# Mutational analysis of a minibinder against a stress-response A/B barrel protein

A tryptophan, with its broad indole ring, was the most distinctive residue of the site studied on the stress-response A/B barrel domain-containing protein from Mycobacteriales. It lay in a helical, largely nonpolar patch beside an acidic loop. The binder was a helical miniprotein of 89 residues.

Target sequence: MYRVTSLLHLMDGTDQLTRTATVTLLRSSAANIGAHRVLIEPTLPGVRNGGDILIHLQFDDVNHWNSVRSAFAAAVSAPVVQHIDQVEYEPGSLGVGADPSASVYRALLLSVTPGTSAELVRRFETELLRMPQFIESMSSWQLSEVLVAQGSSAWTHVWEQEFTDIDGLSGPYLAHPVHWAYVDKWFDPESPECIVRDRVCHSFCALDGALIGQVITGLTA

Starting design: SEEEERKERFQEYLEMFKEAFLLLFKKMKKYRARADTSPEARRKLEALIALKQELYKLVKELVKNSESDKDMKKVMKPLRKTYEEIKKL

In silico complex, binder last:
Amino acid sequence: MYRVTSLLHLMDGTDQLTRTATVTLLRSSAANIGAHRVLIEPTLPGVRNGGDILIHLQFDDVNHWNSVRSAFAAAVSAPVVQHIDQVEYEPGSLGVGADPSASVYRALLLSVTPGTSAELVRRFETELLRMPQFIESMSSWQLSEVLVAQGSSAWTHVWEQEFTDIDGLSGPYLAHPVHWAYVDKWFDPESPECIVRDRVCHSFCALDGALIGQVITGLTA
Amino acid sequence: SEEEERKERFQEYLEMFKEAFLLLFKKMKKYRARADTSPEARRKLEALIALKQELYKLVKELVKNSESDKDMKKVMKPLRKTYEEIKKL
């Protein structure tokens, strides 16, 4: 499985008709690319460096992606697109909560400071992965290492979650003591444990049914 | 059941941590606005930053001890002490 997540930042002042038309054209282009799974949605209010359009593509392997990457690059290079943050990755271990009813997909692109020890990176990853069990509204989660980064930073990880609703993301998840102690300290420049570079992309969009939380029959570890 | 009661107590303790964090964040915002022009505000901000690290540590201890009512209760004494220190600043 190979994944591509792109955050498209449109030109300032782009009107709603143009935004809607852009999403429609991207969905049409994605149908011709033949990705195994496709999510193309406008982002919801409250993103931080999260762009105007969130694109998530799943391919069977990197060879399929390589065969279509030029067509995808052409599709997202429309004049209205000012900037693109993009990650290519193989999925990490999937976590699944009790409630499969996903209505929000969230992606966080982050960059761990170059030169951070492997031991410290593993501790960071382990602590992030302990957080979801405390959030009932989180229906699935996946932490993946980035293979190819493009955009405003050298992205090293993509942290993906699905939530039962937007309130679950913006309330219980972000304003939670476990989130503060296990997650925020790695991003907090006042913390001695801070290893994440200042710029992150926090993006989320509507989801109709699970994207990453789907059970894939016949999948081998 | 006893397990359901323990999970409920864990959530109650988390709410006490949330209250302490929220007070700390509020005071940090207040003193950060003055830290460049007031040595007293800067000293209080530095104390609050240290207390923030203590709260991080205590939440992790609560989580590690979440399967034992007795061990969870042991975390609450240092939390109450930390909360009182935040209130004094």

All structures and outcomes were computed rather than measured, with each effect judged by comparing the scores of predicted interfaces.

In the starting model, binder helix 1 laid K18, F21, L22 and F25 against that tryptophan, W180, and also met target F134 and P177. From helix 2, binder Y56 reached W180 and its neighbors, while V59, K60 and V63 covered the surface toward target Y182. Binder R32 and K52 formed salt bridges with E190 and D188, respectively, in the target's acidic loop. Each round mutated the running best, initially this design.

1. K73A raised predicted affinity and became the running best. Neither lysine nor alanine at this helix 3 position made a lasting contact with the target. Elsewhere, binder L14 gained packing against target H176, and binder E67 a salt bridge with target R130. Alanine favors helices and may have acted indirectly, but no contact at the mutated site explained the gain.

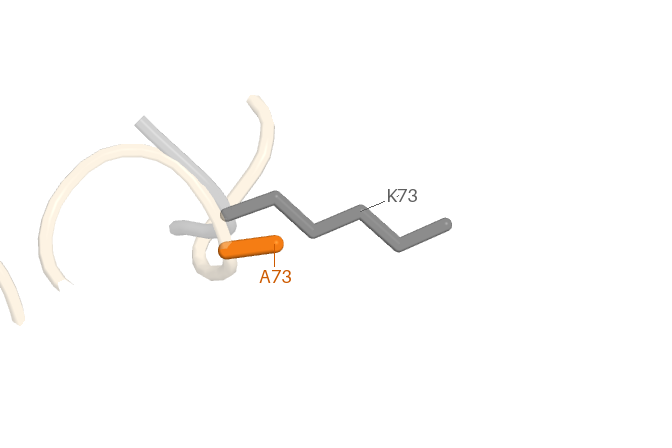
K73A, with no target residue near enough to draw; close-ups show the old side chain in gray, the new one in orange and target residues in blue. The close-ups each come from a single predicted structure, whose polar contacts are dashed; the text counts only contacts that most of the models share.

2. With E5A+Q53N+K60V, computed binding went up, and all three mutations were carried forward. On helix 2, Q53 had only grazed the target, whereas N53 hydrogen-bonded to the backbone of target E190 and packed against P192. V60 kept the lysine's contact with target Y182, losing a salt bridge to E127 but also a like-charge approach to K185. Position 5 stayed out of contact, binder L14 shifted from target H176 and P177 to V178, and the bridge from binder E67 disappeared. The new hydrogen bond and reduced repulsion were both plausible causes, though neither was isolated.

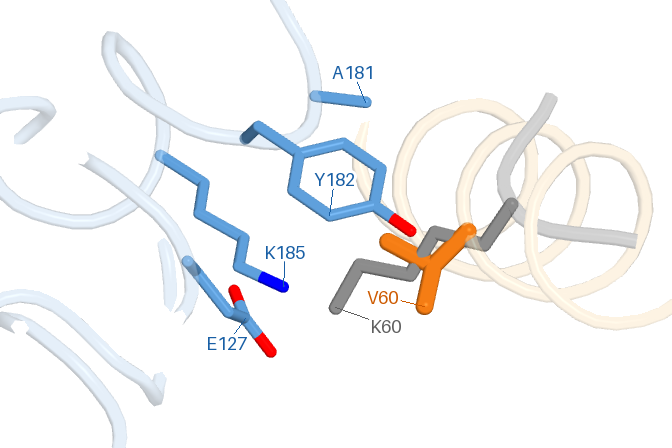
K60V with target E127, A181, Y182 and K185.

3. F25P+K64V came out behind the running best in the prediction. Binder F25 had rested against target W180, a contact that proline lost, and binder K18 left target P177. Position 64 only brushed target Y182 before and after. Lost aromatic packing, perhaps compounded by proline distorting helix 1, was the likelier cause.

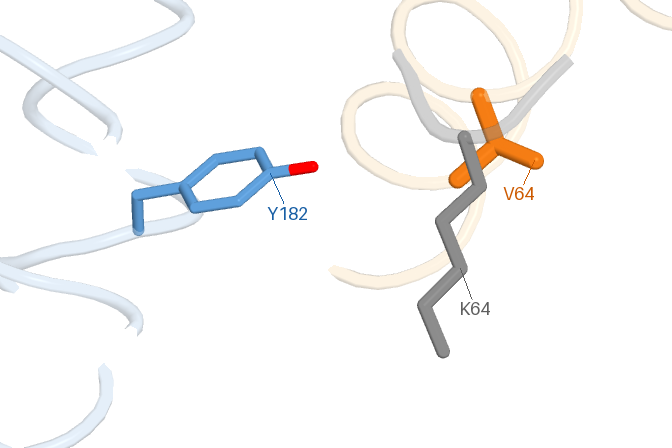
K64V with target Y182.

4. Predicted affinity fell with L22E+F25R. Both original helix 1 residues had packed against target W180, but the glutamate made no stable contact and the arginine scarcely reached the ring. Binder F17, K18 and V59 also lost their hold on target P177. Charged side chains were probably poor replacements for the nonpolar cover over the indole.

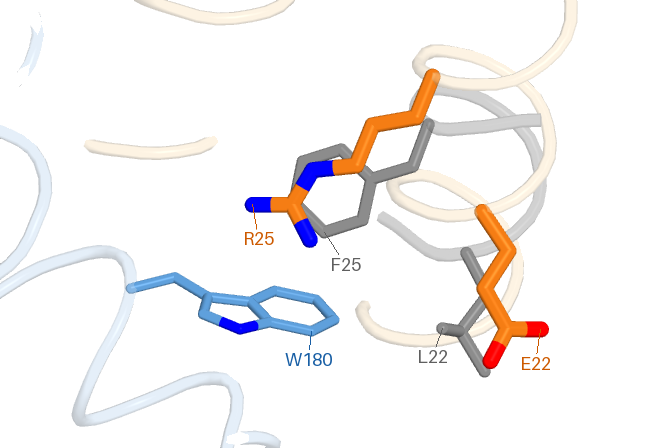
L22E and F25R with target W180.

5. L14Q+L22S was predicted to destabilize the complex greatly. Binder Q14 exchanged the leucine's packing against target V178 for a hydrogen bond to H176 and contact with P177, while the small, polar S22 lost target W180. The bridge between binder E67 and target R130 returned. The added polar contacts apparently did not compensate for removing two leucines from the interface.

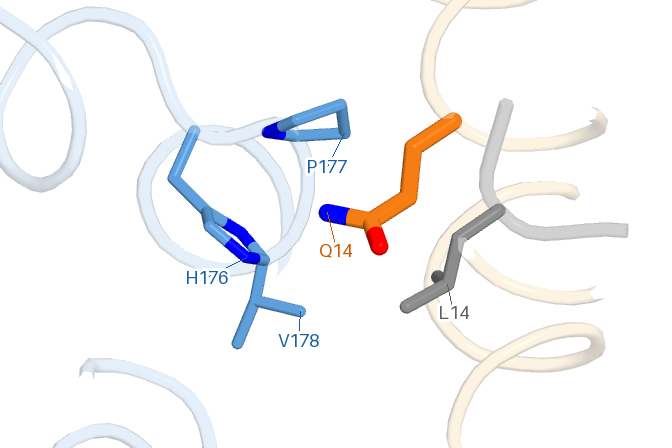
L14Q with target H176, P177 and V178.

6. R32Y+K52G was far inferior by the score. In the running best, binder R32 paired with target E190, and binder K52 with both D188 and E190. The variant could not be placed reliably on the target, so its contacts were unknown. Removing two positive charges beside the acidic loop was a reasonable explanation, although glycine might also have loosened helix 2.

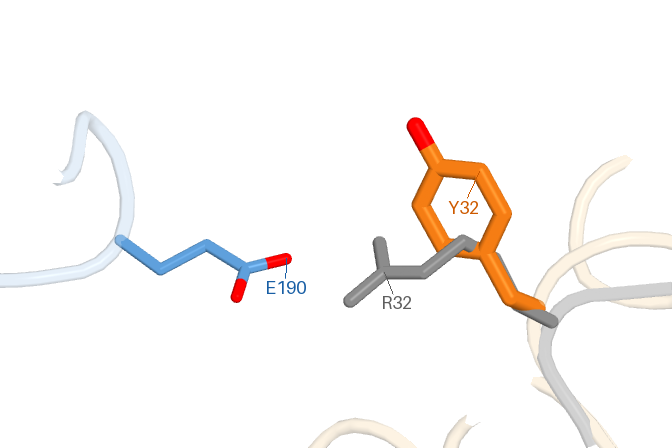
R32Y with target E190, the variant superimposed on the earlier design's pose.

7. Computed binding went down sharply with L22I+N53D. The β-branched I22 hardly reached target W180, against which leucine had packed. Binder D53 kept contact with target P192 but lost the hydrogen bond to the E190 backbone. Aspartate lacks the donor amide of asparagine and adds negative charge near an acidic loop, so either mutation could have contributed.

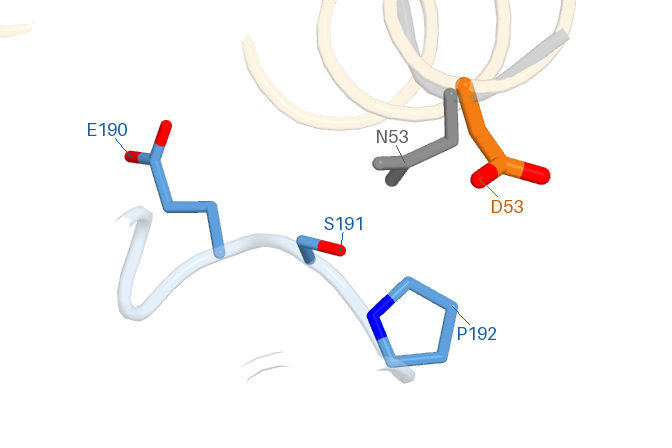
N53D with target E190, S191 and P192.

8. F10D+N53R came out far behind in the prediction. On helix 1, aspartate lost the packing of F10 against target F134, and binder L14 left target V178. Binder R53 still met target P192 and gained a salt bridge with E193, but lacked the backbone hydrogen bond. A new charge pair seemingly could not repay these losses, whose separate costs were unresolved.

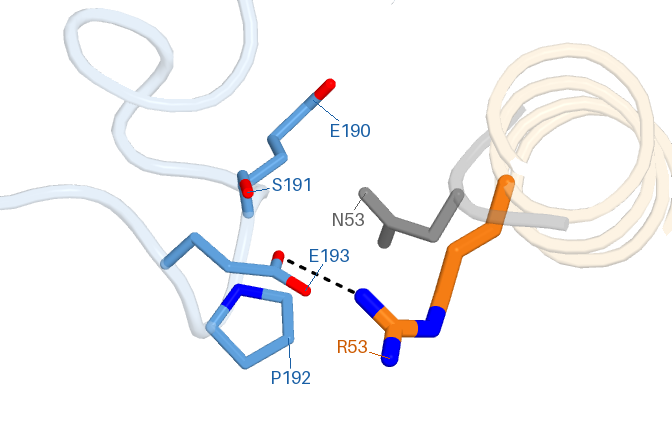
N53R with target E190, S191, P192 and E193.

9. Y56L alone caused a large fall in predicted affinity. The binder tyrosine had lain against target W180, A181 and K185 while hydrogen-bonding to D188; leucine retained only W180 and A181. Binder K52 and N53 also lost their bonds to target E190, and binder L14 its contact with target V178. This suggested that the long, hydroxyl-tipped ring linked the nonpolar patch to the loop and helped position neighboring contacts.

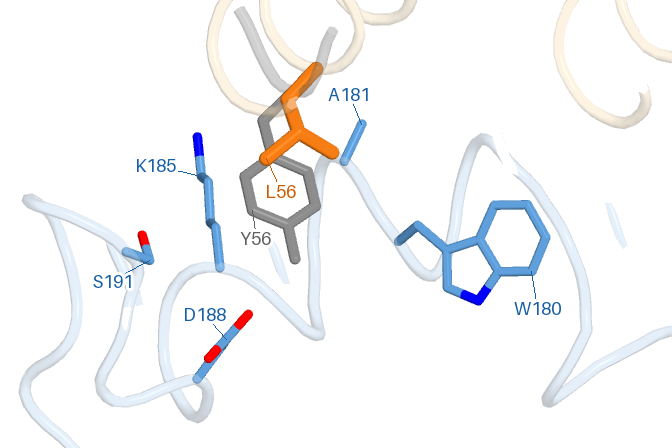
Y56L with target W180, A181, K185, D188 and S191.

10. For F10R+I49L+K52H, computed binding dropped steeply. Binder F10 had packed against target F134, I49 had packed against target E190, and K52 had bridged target D188 and E190. No dependable pose emerged to show what replaced these contacts. Histidine is shorter than lysine and mostly neutral, so weakened charge pairing was plausible, as in round 6, but the three effects could not be separated.

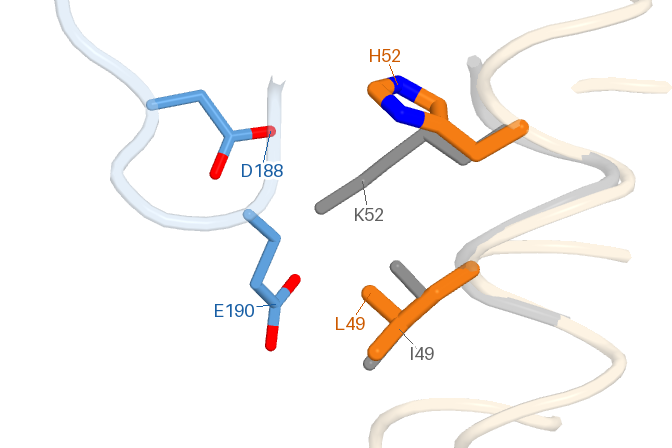
I49L and K52H with target D188 and E190, the variant superimposed on the earlier design's pose.

11. M28H was predicted to stabilize the complex and joined the running best. Methionine at this helix 1 position had only skimmed target E190, whereas histidine packed against it and formed a hydrogen bond. A ring able to donate a hydrogen bond probably suited the carboxylate better than a nonpolar thioether did.

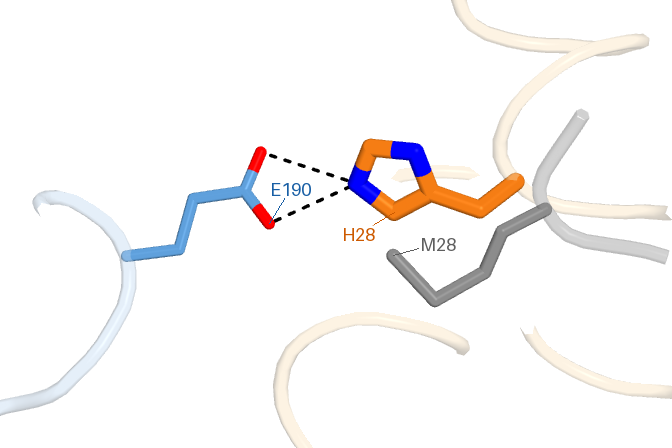
M28H with target E190.

12. Q11M+R32K left predicted affinity about the same and was not retained. Binder position 11 had no persistent target contact with either side chain. By this stage binder R32 only brushed target E190, and lysine lost even that. With H28 engaging the glutamate, the arginine may have had little to contribute.

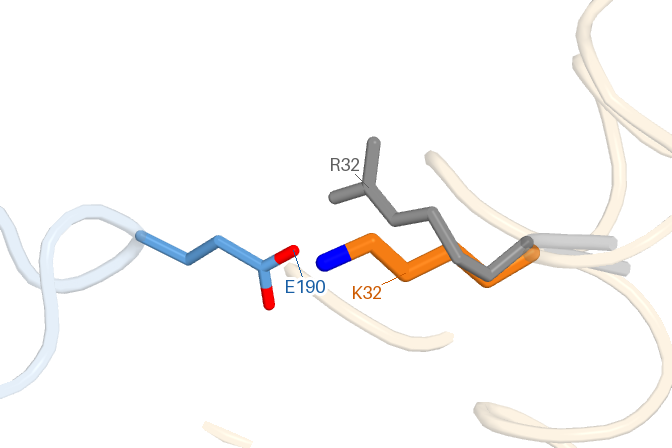
R32K with target E190.

13. Q11T came out about level in the prediction, leaving the running best in place. Threonine, like glutamine and methionine, made no lasting target contact, consistent with this helix 1 position lying outside the working interface.

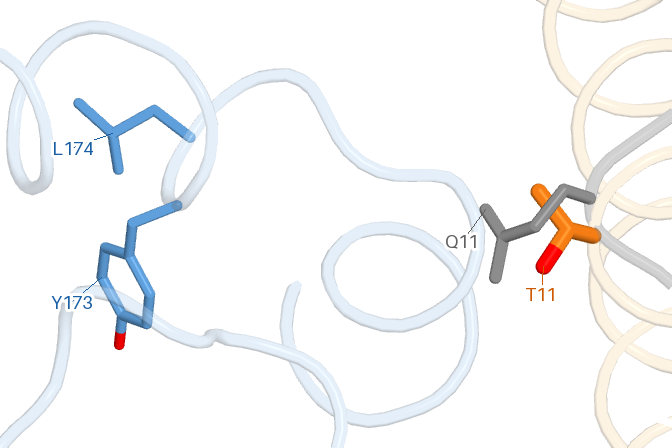
Q11T with target Y173 and L174.

14. K64E+L79M was superior by the score, and both mutations were kept. On helix 2, K64 had only grazed target Y182; glutamate hydrogen-bonded to it and formed a salt bridge with target R130. Position 79, on helix 3, remained out of contact. The charge reversal was the likelier source of the gain, since it supplied bonds that neither lysine nor valine had made, but it was not tested alone.

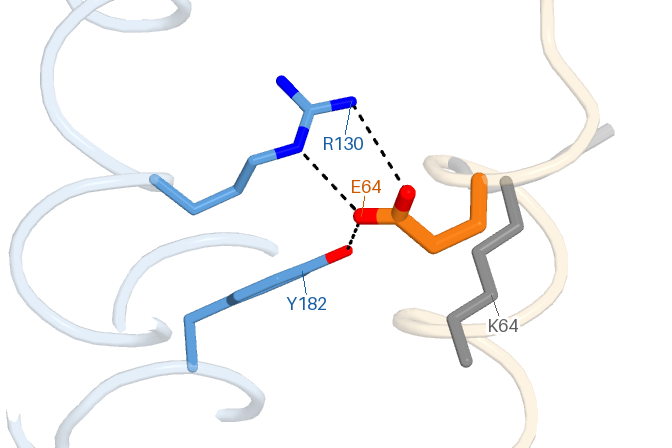
K64E with target R130 and Y182.

15. F25G lowered computed binding. Glycine lost the phenylalanine's packing against target W180, and binder L22 also came away from the indole. This single mutation agreed with rounds 3 and 4 in suggesting that the target favored a large nonpolar side chain here, although added helix flexibility might also have mattered.

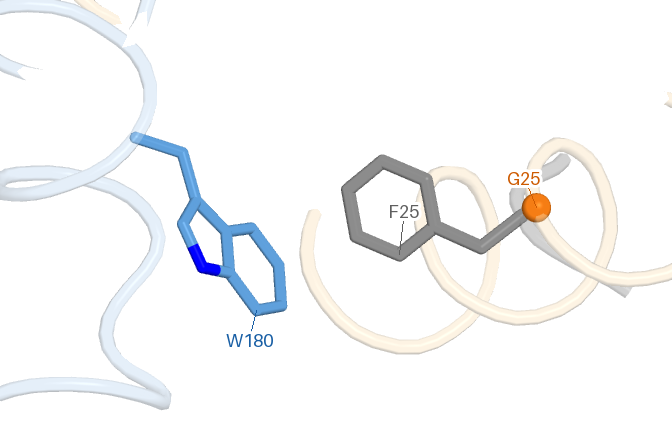
F25G with target W180.

16. Predicted affinity fell steeply with F17W+Y56M. Binder W17 met target P177 as phenylalanine had, though neighboring K18 lost that contact. Binder M56 kept target A181 and K185 but gave up W180 and the hydrogen bond to D188. Both replacements of Y56 thus lacked this bond, supporting its importance, although the bulkier W17 could have shared the responsibility.

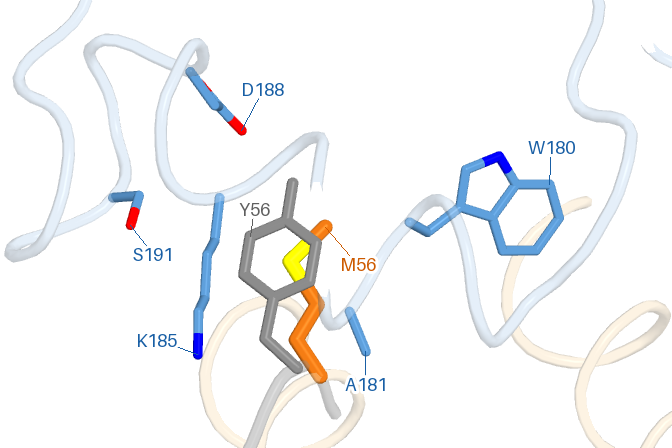
Y56M with target W180, A181, K185, D188 and S191.

The best design overall was that of round 14, carrying E5A+M28H+Q53N+K60V+K64E+K73A+L79M. It came out far ahead of the starting design in the prediction, with a confidently modelled interface.

Final design: SEEEARKERFQEYLEMFKEAFLLLFKKHKKYRARADTSPEARRKLEALIALKNELYKLVVELVENSESDKDMAKVMKPMRKTYEEIKKL

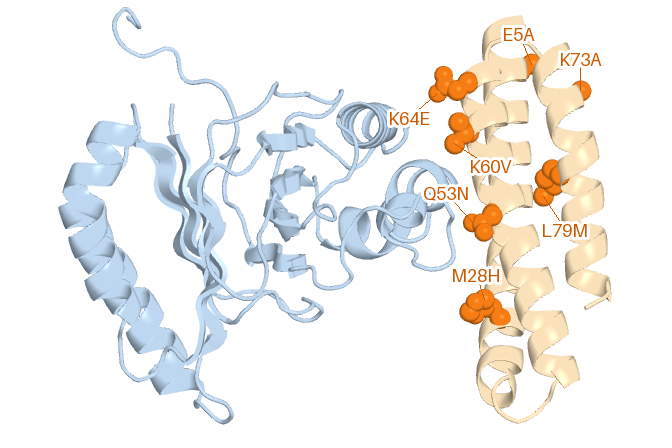
The whole final complex, with the target in pale blue, the binder in pale orange and side chains that differ from the start as orange spheres.

Taken together, the predictions favored a nonpolar center flanked by matched polar contacts. At the center, binder F21, L22 and F25 covered target W180 alongside K18, while F10, L14, F17, V59, V60 and V63 covered target F134, P177, V178, A181 and Y182. Single mutations most directly supported a large hydrophobic residue at binder position 25, a tyrosine at 56 to span target W180 and D188, and a histidine at 28 to hydrogen-bond to target E190. Combined mutations further suggested a positive charge at binder position 52 for the acidic loop, a short neutral amide at 53 for its backbone, an uncharged residue at 60 near target K185, and a carboxylate at 64 for target R130 and Y182. The predictions disfavored designs that put small, polar or charged residues into the hydrophobic face of helix 1, removed positive charge from binder position 52, or gave up the hydrogen bonds of N53 and Y56.